# Designing a minibinder for ribonuclease H

This site on ribonuclease H from the Rhizobium/Agrobacterium group poses a mixed chemical problem. An exposed strand offers backbone hydrogen bonds, while the helices beside it set greasy side chains among charged ones. A 65-residue minibinder meets the first surface with its third strand and the second with its first helix.

Target sequence: MNDNLHIYVDGSFSSDTQTGGWAFVVYHNEIQIASASGRLHARSNGHTEILALLRALEWIAISKTGEDIVVWSDSHYVVDGCNRLLKIWRNNGWKRVVANPRERKRAIPDLEEWQAVDRTLADLTSTIIRWCKGHSGSTGNEEADKLASVRLLDSGT

Starting binder: MKEEEIVEAMRELQEELAENSGPGKLVRRIRDPESDDPDKYVRITVERIGGAIHLEILEETLDDQ

Computed backbone of the complex, before any changes:
Amino acid sequence: MNDNLHIYVDGSFSSDTQTGGWAFVVYHNEIQIASASGRLHARSNGHTEILALLRALEWIAISKTGEDIVVWSDSHYVVDGCNRLLKIWRNNGWKRVVANPRERKRAIPDLEEWQAVDRTLADLTSTIIRWCKGHSGSTGNEEADKLASVRLLDSGT
Amino acid sequence: MKEEEIVEAMRELQEELAENSGPGKLVRRIRDPESDDPDKYVRITVERIGGAIHLEILEETLDDQ
């Protein structure tokens, strides 16, 4: 076990009510030292997943811990976006990079959120984003999922 | 723009909470810029319980409406 902070992020979405929940939990030496959650009117499940990540990155930026940080997400959308697509999008003027001319005219999904993630990550030199398997019975992913999901119950769905 | 206000509020509340030892709870409301309803706010809560910091960011409608 290393001395890194480990942060687990997750989102939850109800299409019936367009209600989204998001959460993150922060561990240091296997002890939870912080958590966060929120509720909003959301566009999609993907929107809640990227928002959970963004909120965690913002927390890192304001906390100034000095620790190396690993952020865990079970969303391939989030992880692939952070580790591969952001650089491509930024270098292409924030336009879709696809062969089909008609699809190139469509905006990148969740563009404003991705731009905020990119700006926030630019200032974080000791943070990496990694994928974790959901529903594995481990610890932080399950806690983040629980916190995000509870927010949907408060909506009166 | 909404993100900048939320981030600034989170920073300010956590700094204020850090100036106090022991349990504490701080709340701030920010008008929700993405809502057509002028009575809608985003409530940001920061609370220390048992040494851990808990944050909430929730949509809220004013009670006096």

All structures and binding outcomes here come from computation, not experiment. Swaps are always in the binder, and each candidate is made from, and compared with, the best design so far, called the parent.

## 1. Gln14Met

Gln14, in the binder's first helix, hydrogen-bonds to target Trp59. Gln14Met may make the binder more potent than the parent, by prediction. Methionine packs against target Trp59 and Ile62, suggesting that this patch prefers a flexible nonpolar chain to an amide. This candidate becomes the parent.

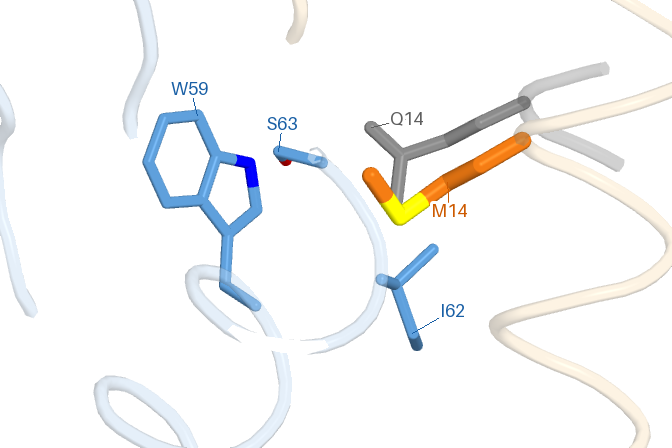
Gln14Met beside target Trp59, Ile62 and Ser63, with the old side chain gray, the new one orange and target residues blue. Throughout, dashed lines are the polar contacts of just the one model drawn; the description keeps to bonds found in a majority of the models.

## 2. Leu55Thr

Binder Leu55 pairs its backbone with target Ser35 and Ser37 and rests on Ala36. Placed in the parent, Leu55Thr shifts predicted binding unfavorably. Threonine keeps the same contacts, so they do not explain the loss; a smaller, more polar side chain may bury less greasy surface.

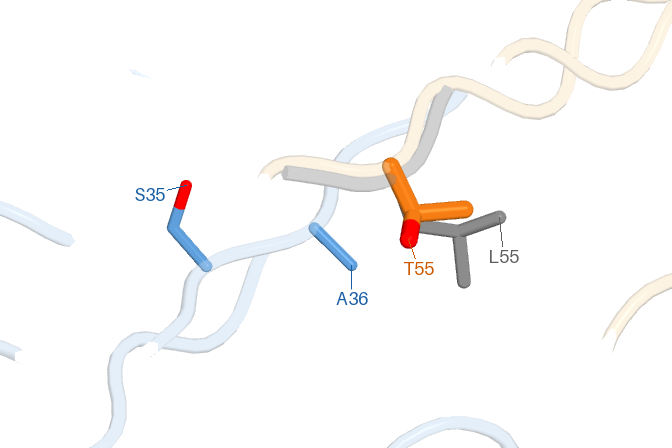
Leu55Thr with target Ser35 and Ala36.

## 3. Ile53Phe, His54Tyr, Glu56Trp

On the binder's strand, Ile53 makes backbone hydrogen bonds with target Ile33 and Ser35, His54 hydrogen-bonds to Ser35, and Glu56 forms a salt bridge with Arg151. The binder carrying these swaps is predicted to underperform the parent by a wide margin. No reliable bound structure emerges. So much aromatic bulk may crowd the strand pairing, but no single swap can be blamed.

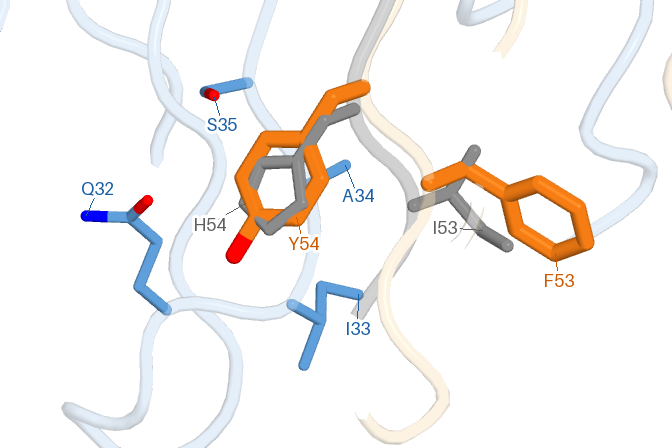
Ile53Phe and His54Tyr with target Gln32, Ile33, Ala34 and Ser35.

## 4. Glu3Asp, Ala52Pro, Glu56Lys

Binder Glu3 forms a salt bridge with target Arg55, close to the like-charged Glu58. Ala52 lies against target Ile33, and Glu56 pairs with Arg151. Binding-wise, the variant is predicted to be severely impaired.

Asp3 keeps the salt bridge, but Pro52 finds no stable contact and Lys56 only grazes target Ser35. The binder shifts: Ile53 loses its backbone pairing, and Ile57 now bonds to target Ser35. Proline, which lacks a backbone NH and suits strands poorly, is a plausible cause, though it is not tested alone.

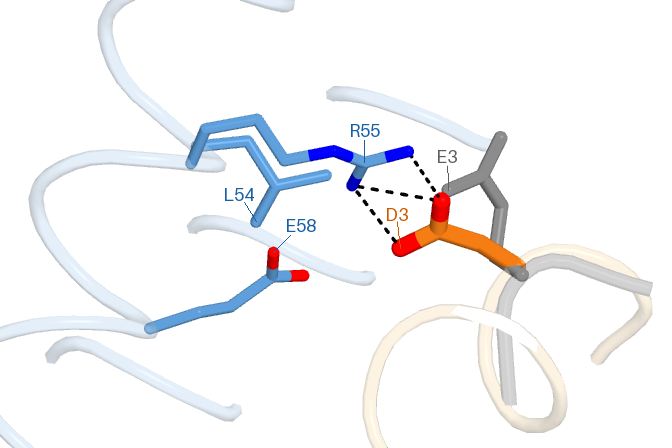
Glu3Asp with target Leu54, Arg55 and Glu58.

## 5. Leu58Gln

Binder Leu58 lies across target Gly38, Arg39 and Arg151. Leu58Gln may leave the binder less potent than the parent in the model. Glutamine packs only on Arg39, and hydrogen bonds from binder Ile57 and Glu59 to the backbone of target Arg39 and His41 disappear. Losing touch with Gly38 and Arg151 may loosen this end of the strand.

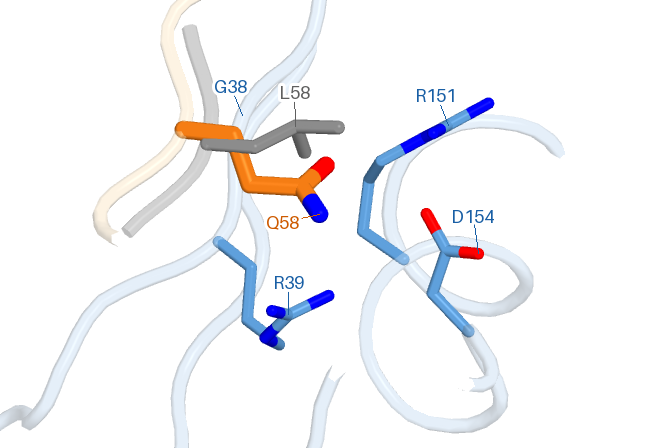
Leu58Gln with target Gly38, Arg39, Arg151 and Asp154.

## 6. Ile53Leu, Glu56Lys, Leu58Asp

Binder Ile53 pairs with the target strand, while Glu56 and Leu58 both touch target Arg151. In the parent, these swaps leave computed binding about where it was.

Leu53 keeps the pairing. Lys56 puts positive charge near Arg151, as binder Arg43 now does near target Arg39, but Asp58 takes over the Arg151 salt bridge and hydrogen-bonds to the Arg39 backbone. Gains and losses may cancel, and the parent stays.

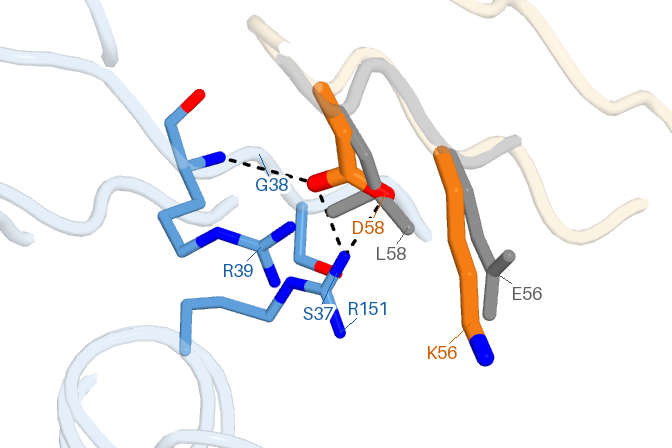
Leu58Asp and Glu56Lys with target Ser37, Gly38, Arg39 and Arg151.

## 7. Glu3Val, Gly51Ser, Ile53His

Binder Glu3 pairs with target Arg55, Gly51 brushes Ile33 from a loop, and Ile53 bonds to the target strand's backbone. This candidate is expected to underperform the parent in binding.

Val3 gives up the salt bridge for glancing contacts, and Ser51 has no lasting partner. His53 keeps the pairing, packs on target Ala34 and Trp59, and hydrogen-bonds to Trp59. These gains may not cover the lost polar contact at position 3 or the cost of burying histidine; the effects cannot be separated.

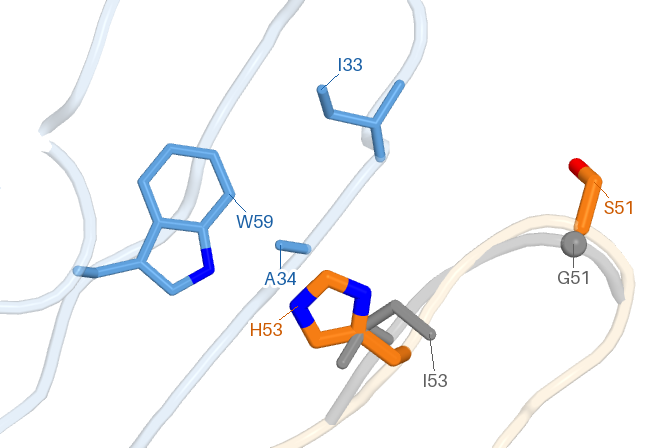
Ile53His and Gly51Ser with target Ile33, Ala34 and Trp59.

## 8. Leu58Ile

Binder Leu58 covers target Gly38, Arg39 and Arg151. For binding, the Leu58Ile variant is predicted to be essentially unchanged. Isoleucine reaches the same residues, so the branching of the side chain seems to matter little. The parent keeps leucine.

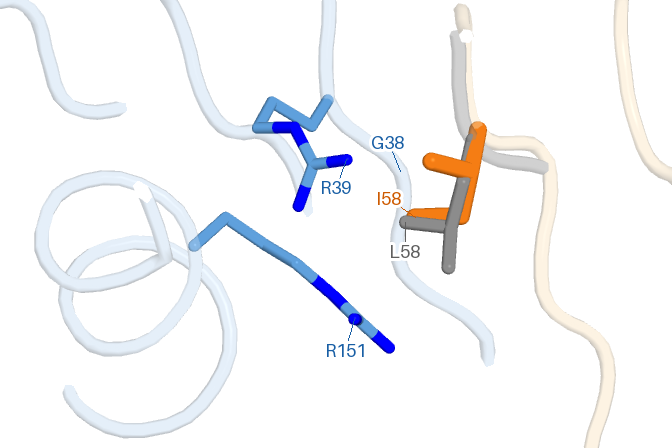
Leu58Ile with target Gly38, Arg39 and Arg151.

## 9. Glu56Gln

Binder Glu56 packs against target Arg151 and forms a salt bridge with it. Glu56Gln may leave the binder about as potent as the parent, according to the prediction. Glutamine only skims target Ser37 and Arg151, and binder Leu58 also slips off Arg151. The salt bridge appears dispensable, perhaps because water competes for these charges. The swap is not kept.

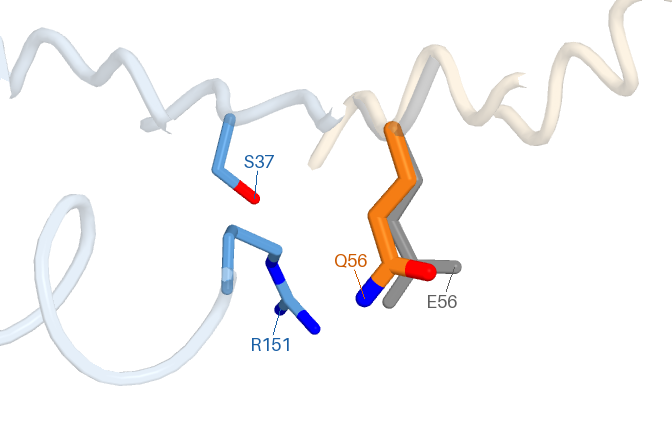
Glu56Gln with target Ser37 and Arg151.

## 10. Val7Trp, Met14Lys, Glu59Leu

In the binder's helix, Val7 touches target Glu58, and Met14 covers Trp59 and Ile62. On the binder's strand, Glu59 packs on target Leu40 and hydrogen-bonds to the backbone of Arg39 and His41. Together, the swaps shift predicted binding very unfavorably. The model cannot place the binder with confidence. Charge on the greasy patch, an oversized ring or the missing carboxylate could each contribute.

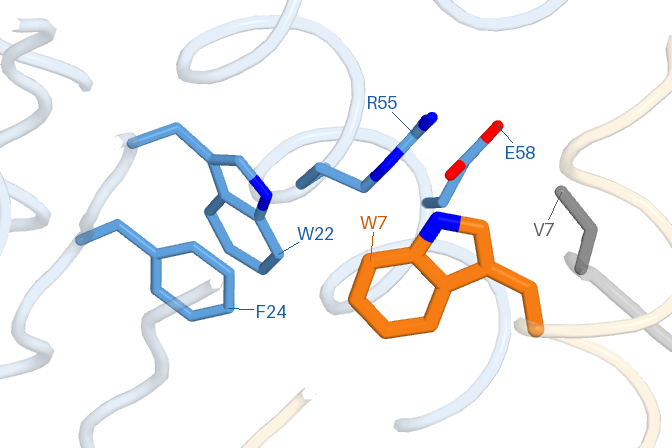
Val7Trp with target Trp22, Phe24, Arg55 and Glu58.

## 11. His54Leu, Leu58Ala, Glu59Phe

Binder His54 hydrogen-bonds to target Ser35, while Leu58 and Glu59 hold the stretch from target Gly38 to His41. With these swaps, the binder falls far short of the parent in computed binding. No dependable complex results. Removing hydrogen-bonding side chains while shrinking position 58 may leave the strand poorly anchored.

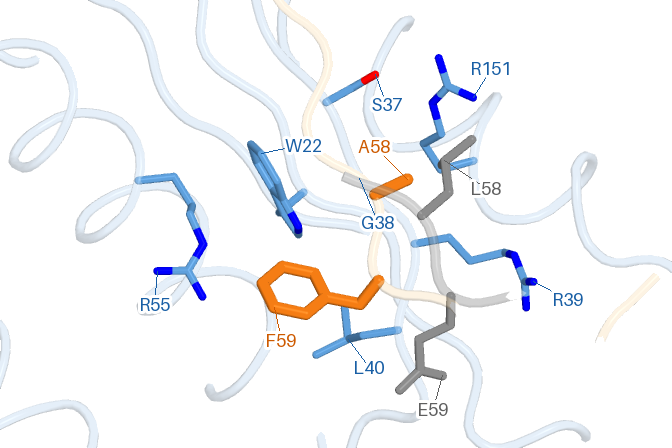
Glu59Phe and Leu58Ala with target Trp22, Ser37 to Leu40, Arg55 and Arg151.

## 12. Ile53Leu, His54Tyr, Leu58Met

Binder Ile53 pairs with the target strand, His54 bonds to its Ser35, and Leu58 covers Gly38, Arg39 and Arg151. Binding-wise, the variant is modelled as about unchanged. Leu53 and Met58 preserve the old contacts, while Tyr54 merely brushes Ser35. The histidine's hydrogen bond seems optional, and tyrosine alone is unlikely to explain candidate 3. The parent stays.

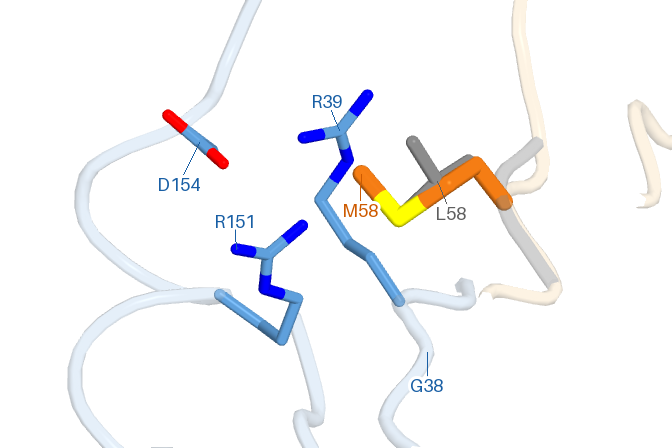
Leu58Met with target Gly38, Arg39, Arg151 and Asp154.

## 13. Ile57Val

Binder Ile57 packs on target Trp22 and pairs its backbone with Ser37 and Arg39. Ile57Val is predicted to leave the binder about as potent as the parent. Valine retains these contacts, probably because it too is nonpolar and well suited to a strand. The parent keeps isoleucine.

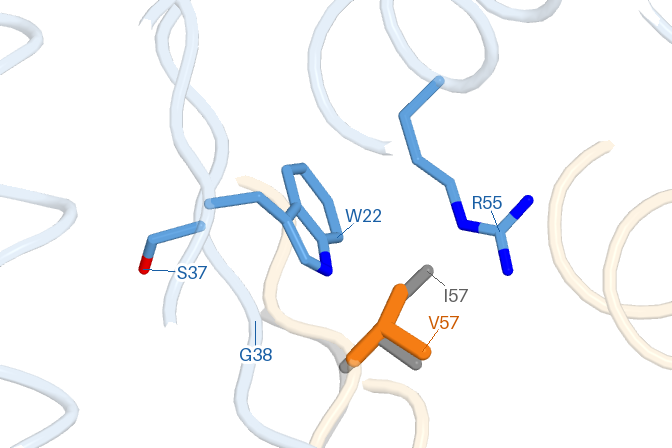
Ile57Val with target Trp22, Ser37, Gly38 and Arg55.

## 14. Glu3Trp

Binder Glu3 sits near target Glu58 and forms a salt bridge with Arg55. Placed in the parent, Glu3Trp shifts expected binding sharply for the worse. Tryptophan packs on target Leu51 and Arg55, and binder Leu58 loses touch with Arg151. The large ring makes no polar contact to replace the salt bridge, which may be costly among these charged residues.

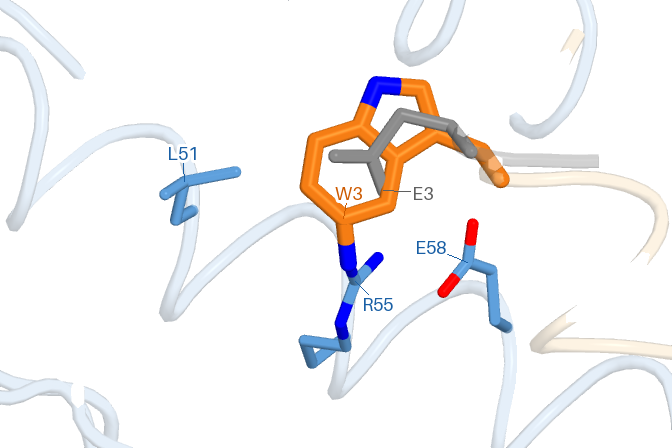
Glu3Trp with target Leu51, Arg55 and Glu58.

## 15. Ala52Lys

Binder Ala52 rests against target Ile33. The binder carrying Ala52Lys roughly matches the parent in predicted binding. Lysine makes only light contact with target Gln32 and Ile33, and its charge can probably stay in water. The swap is not kept.

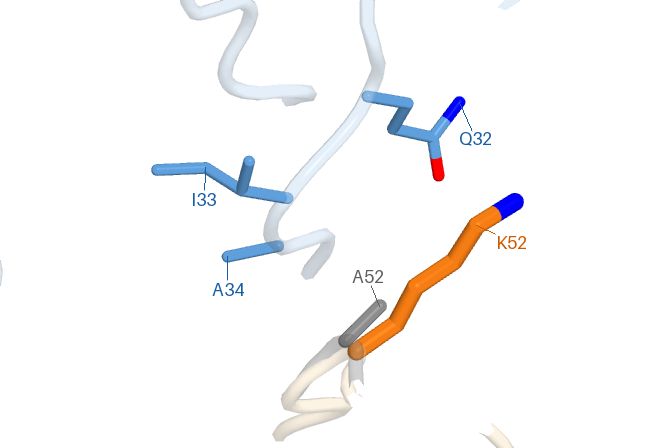
Ala52Lys with target Gln32, Ile33 and Ala34.

## 16. Glu59Lys

Binder Glu59 pairs with target Arg39, packs on Leu40 and hydrogen-bonds to the His41 backbone. Binding of the Glu59Lys variant is computed to be impaired. Lysine keeps the Arg39 and Leu40 contacts but loses the His41 bond, and new packing of binder Val7 on target Ile62 does not compensate. The likely reason is that a carboxylate can accept a hydrogen bond from a backbone NH, whereas lysine's charged amine cannot.

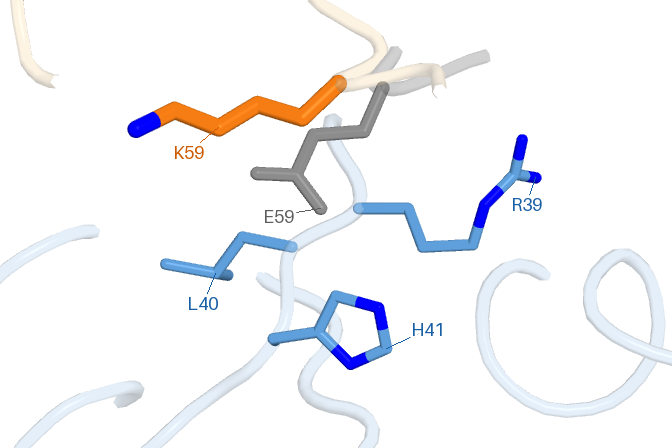
Glu59Lys with target Arg39, Leu40 and His41.

## 17. Ile57Asp

Binder Ile57 lies against target Trp22, with its backbone bonded to Ser37 and Arg39. Ile57Asp may render the binder far less potent than the parent in the model. No trustworthy binding arrangement is found. Since valine is tolerated, the likely problems are burying a charge against tryptophan and aspartate's poor fit to strands.

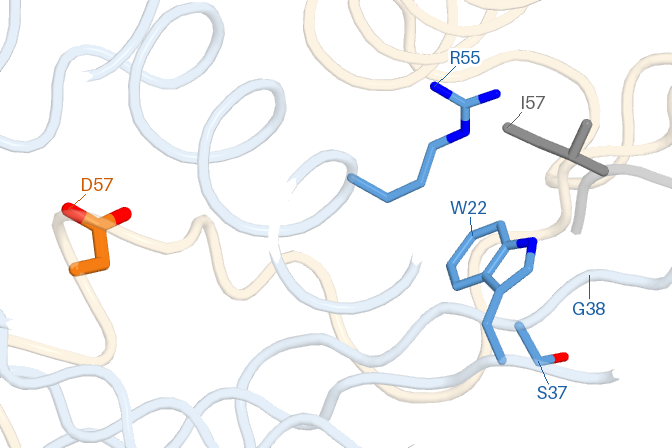
Ile57Asp, laid onto the parent's pose, with target Trp22, Ser37, Gly38 and Arg55.

## 18. Glu3His, Val7Phe, Leu58Ile

Binder Glu3 pairs with target Arg55 near Glu58, Val7 touches that same glutamate, and Leu58 covers Gly38, Arg39 and Arg151. Introduced into the parent, these swaps shift predicted binding favorably.

His3 packs on target Leu54 and Glu113 and hydrogen-bonds to Arg55 and Glu113, keeping polar contact without a negative charge near Glu58. Phe7 reaches target Ile62 as well as Glu58, and Ile58 keeps leucine's contacts. Binder Glu4 gains a salt bridge with target Arg119, while Ile6 and Met10 add packing on target Arg55 and Glu58.

Leu58Ile is neutral alone, so the gain probably comes from the helix, though His3 and Phe7 cannot be credited separately. This candidate becomes the parent.

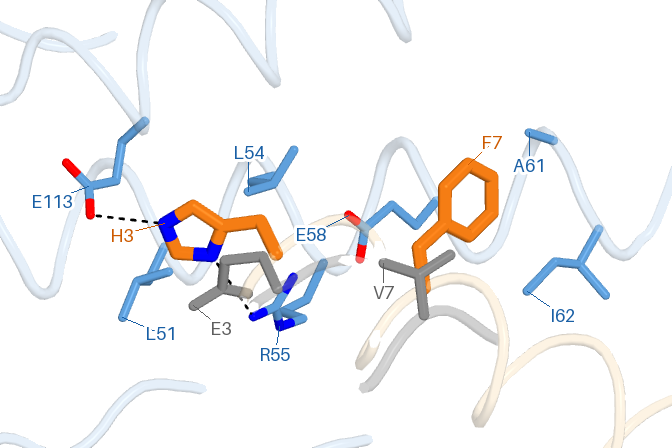
Glu3His and Val7Phe with target Leu51, Leu54, Arg55, Glu58, Ala61, Ile62 and Glu113.

## 19. Arg11Lys

Binder Arg11 packs against target Ile62. The binder carrying Arg11Lys is expected to bind about as well as the parent. Lysine makes the same contact, which probably needs only the hydrocarbon stem that the two residues share. The parent keeps arginine.

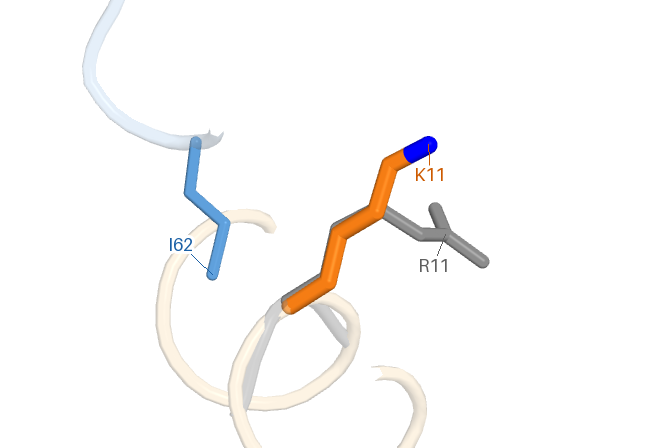
Arg11Lys with target Ile62.

## The final design

The best design is candidate 18, which carries Glu3His, Val7Phe, Gln14Met and Leu58Ile. It is predicted to bind far better than the starting binder, and its interface is modelled with confidence.

Final binder: MKHEEIFEAMRELMEELAENSGPGKLVRRIRDPESDDPDKYVRITVERIGGAIHLEIIEETLDDQ

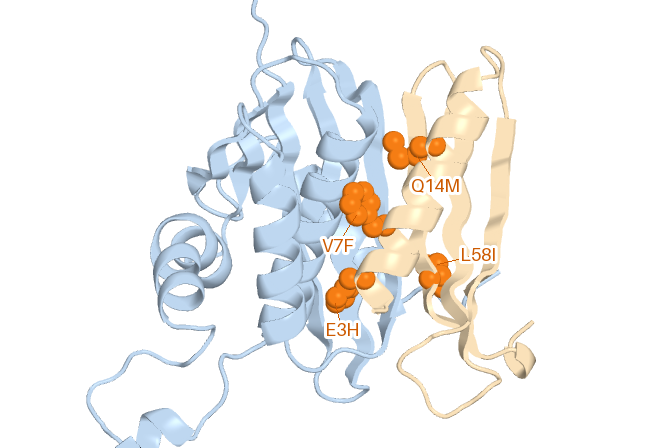
The final complex, with the target pale blue, the binder pale orange and side chains that differ from the start as orange spheres.

## What this target wants

The predictions favor a binder strand, positions 53 to 59, paired along target Ile33 to Arg39. They favor leucine over threonine at 55, isoleucine or valine at 57 against target Trp22, and glutamate at 59 to reach the target's His41 backbone. Position 58 accepts leucine or isoleucine, and also methionine or aspartate in the combinations tried. Binder positions 11, 52, 54 and 56 allow some variation.

On the binder's helix, they favor methionine at 14 against target Trp59 and Ile62, and histidine at 3 together with phenylalanine at 7. This puts nonpolar surface over target Ile62 and hydrogen-bonding groups near Arg55 and Glu113.

The clearest things to avoid in the binder are tryptophan at 3 and aspartate at 57, followed by glutamine at 58 and lysine at 59. Proline in the strand, clustered aromatics along it and lysine at 14 also look risky, although each appears only in combined swaps.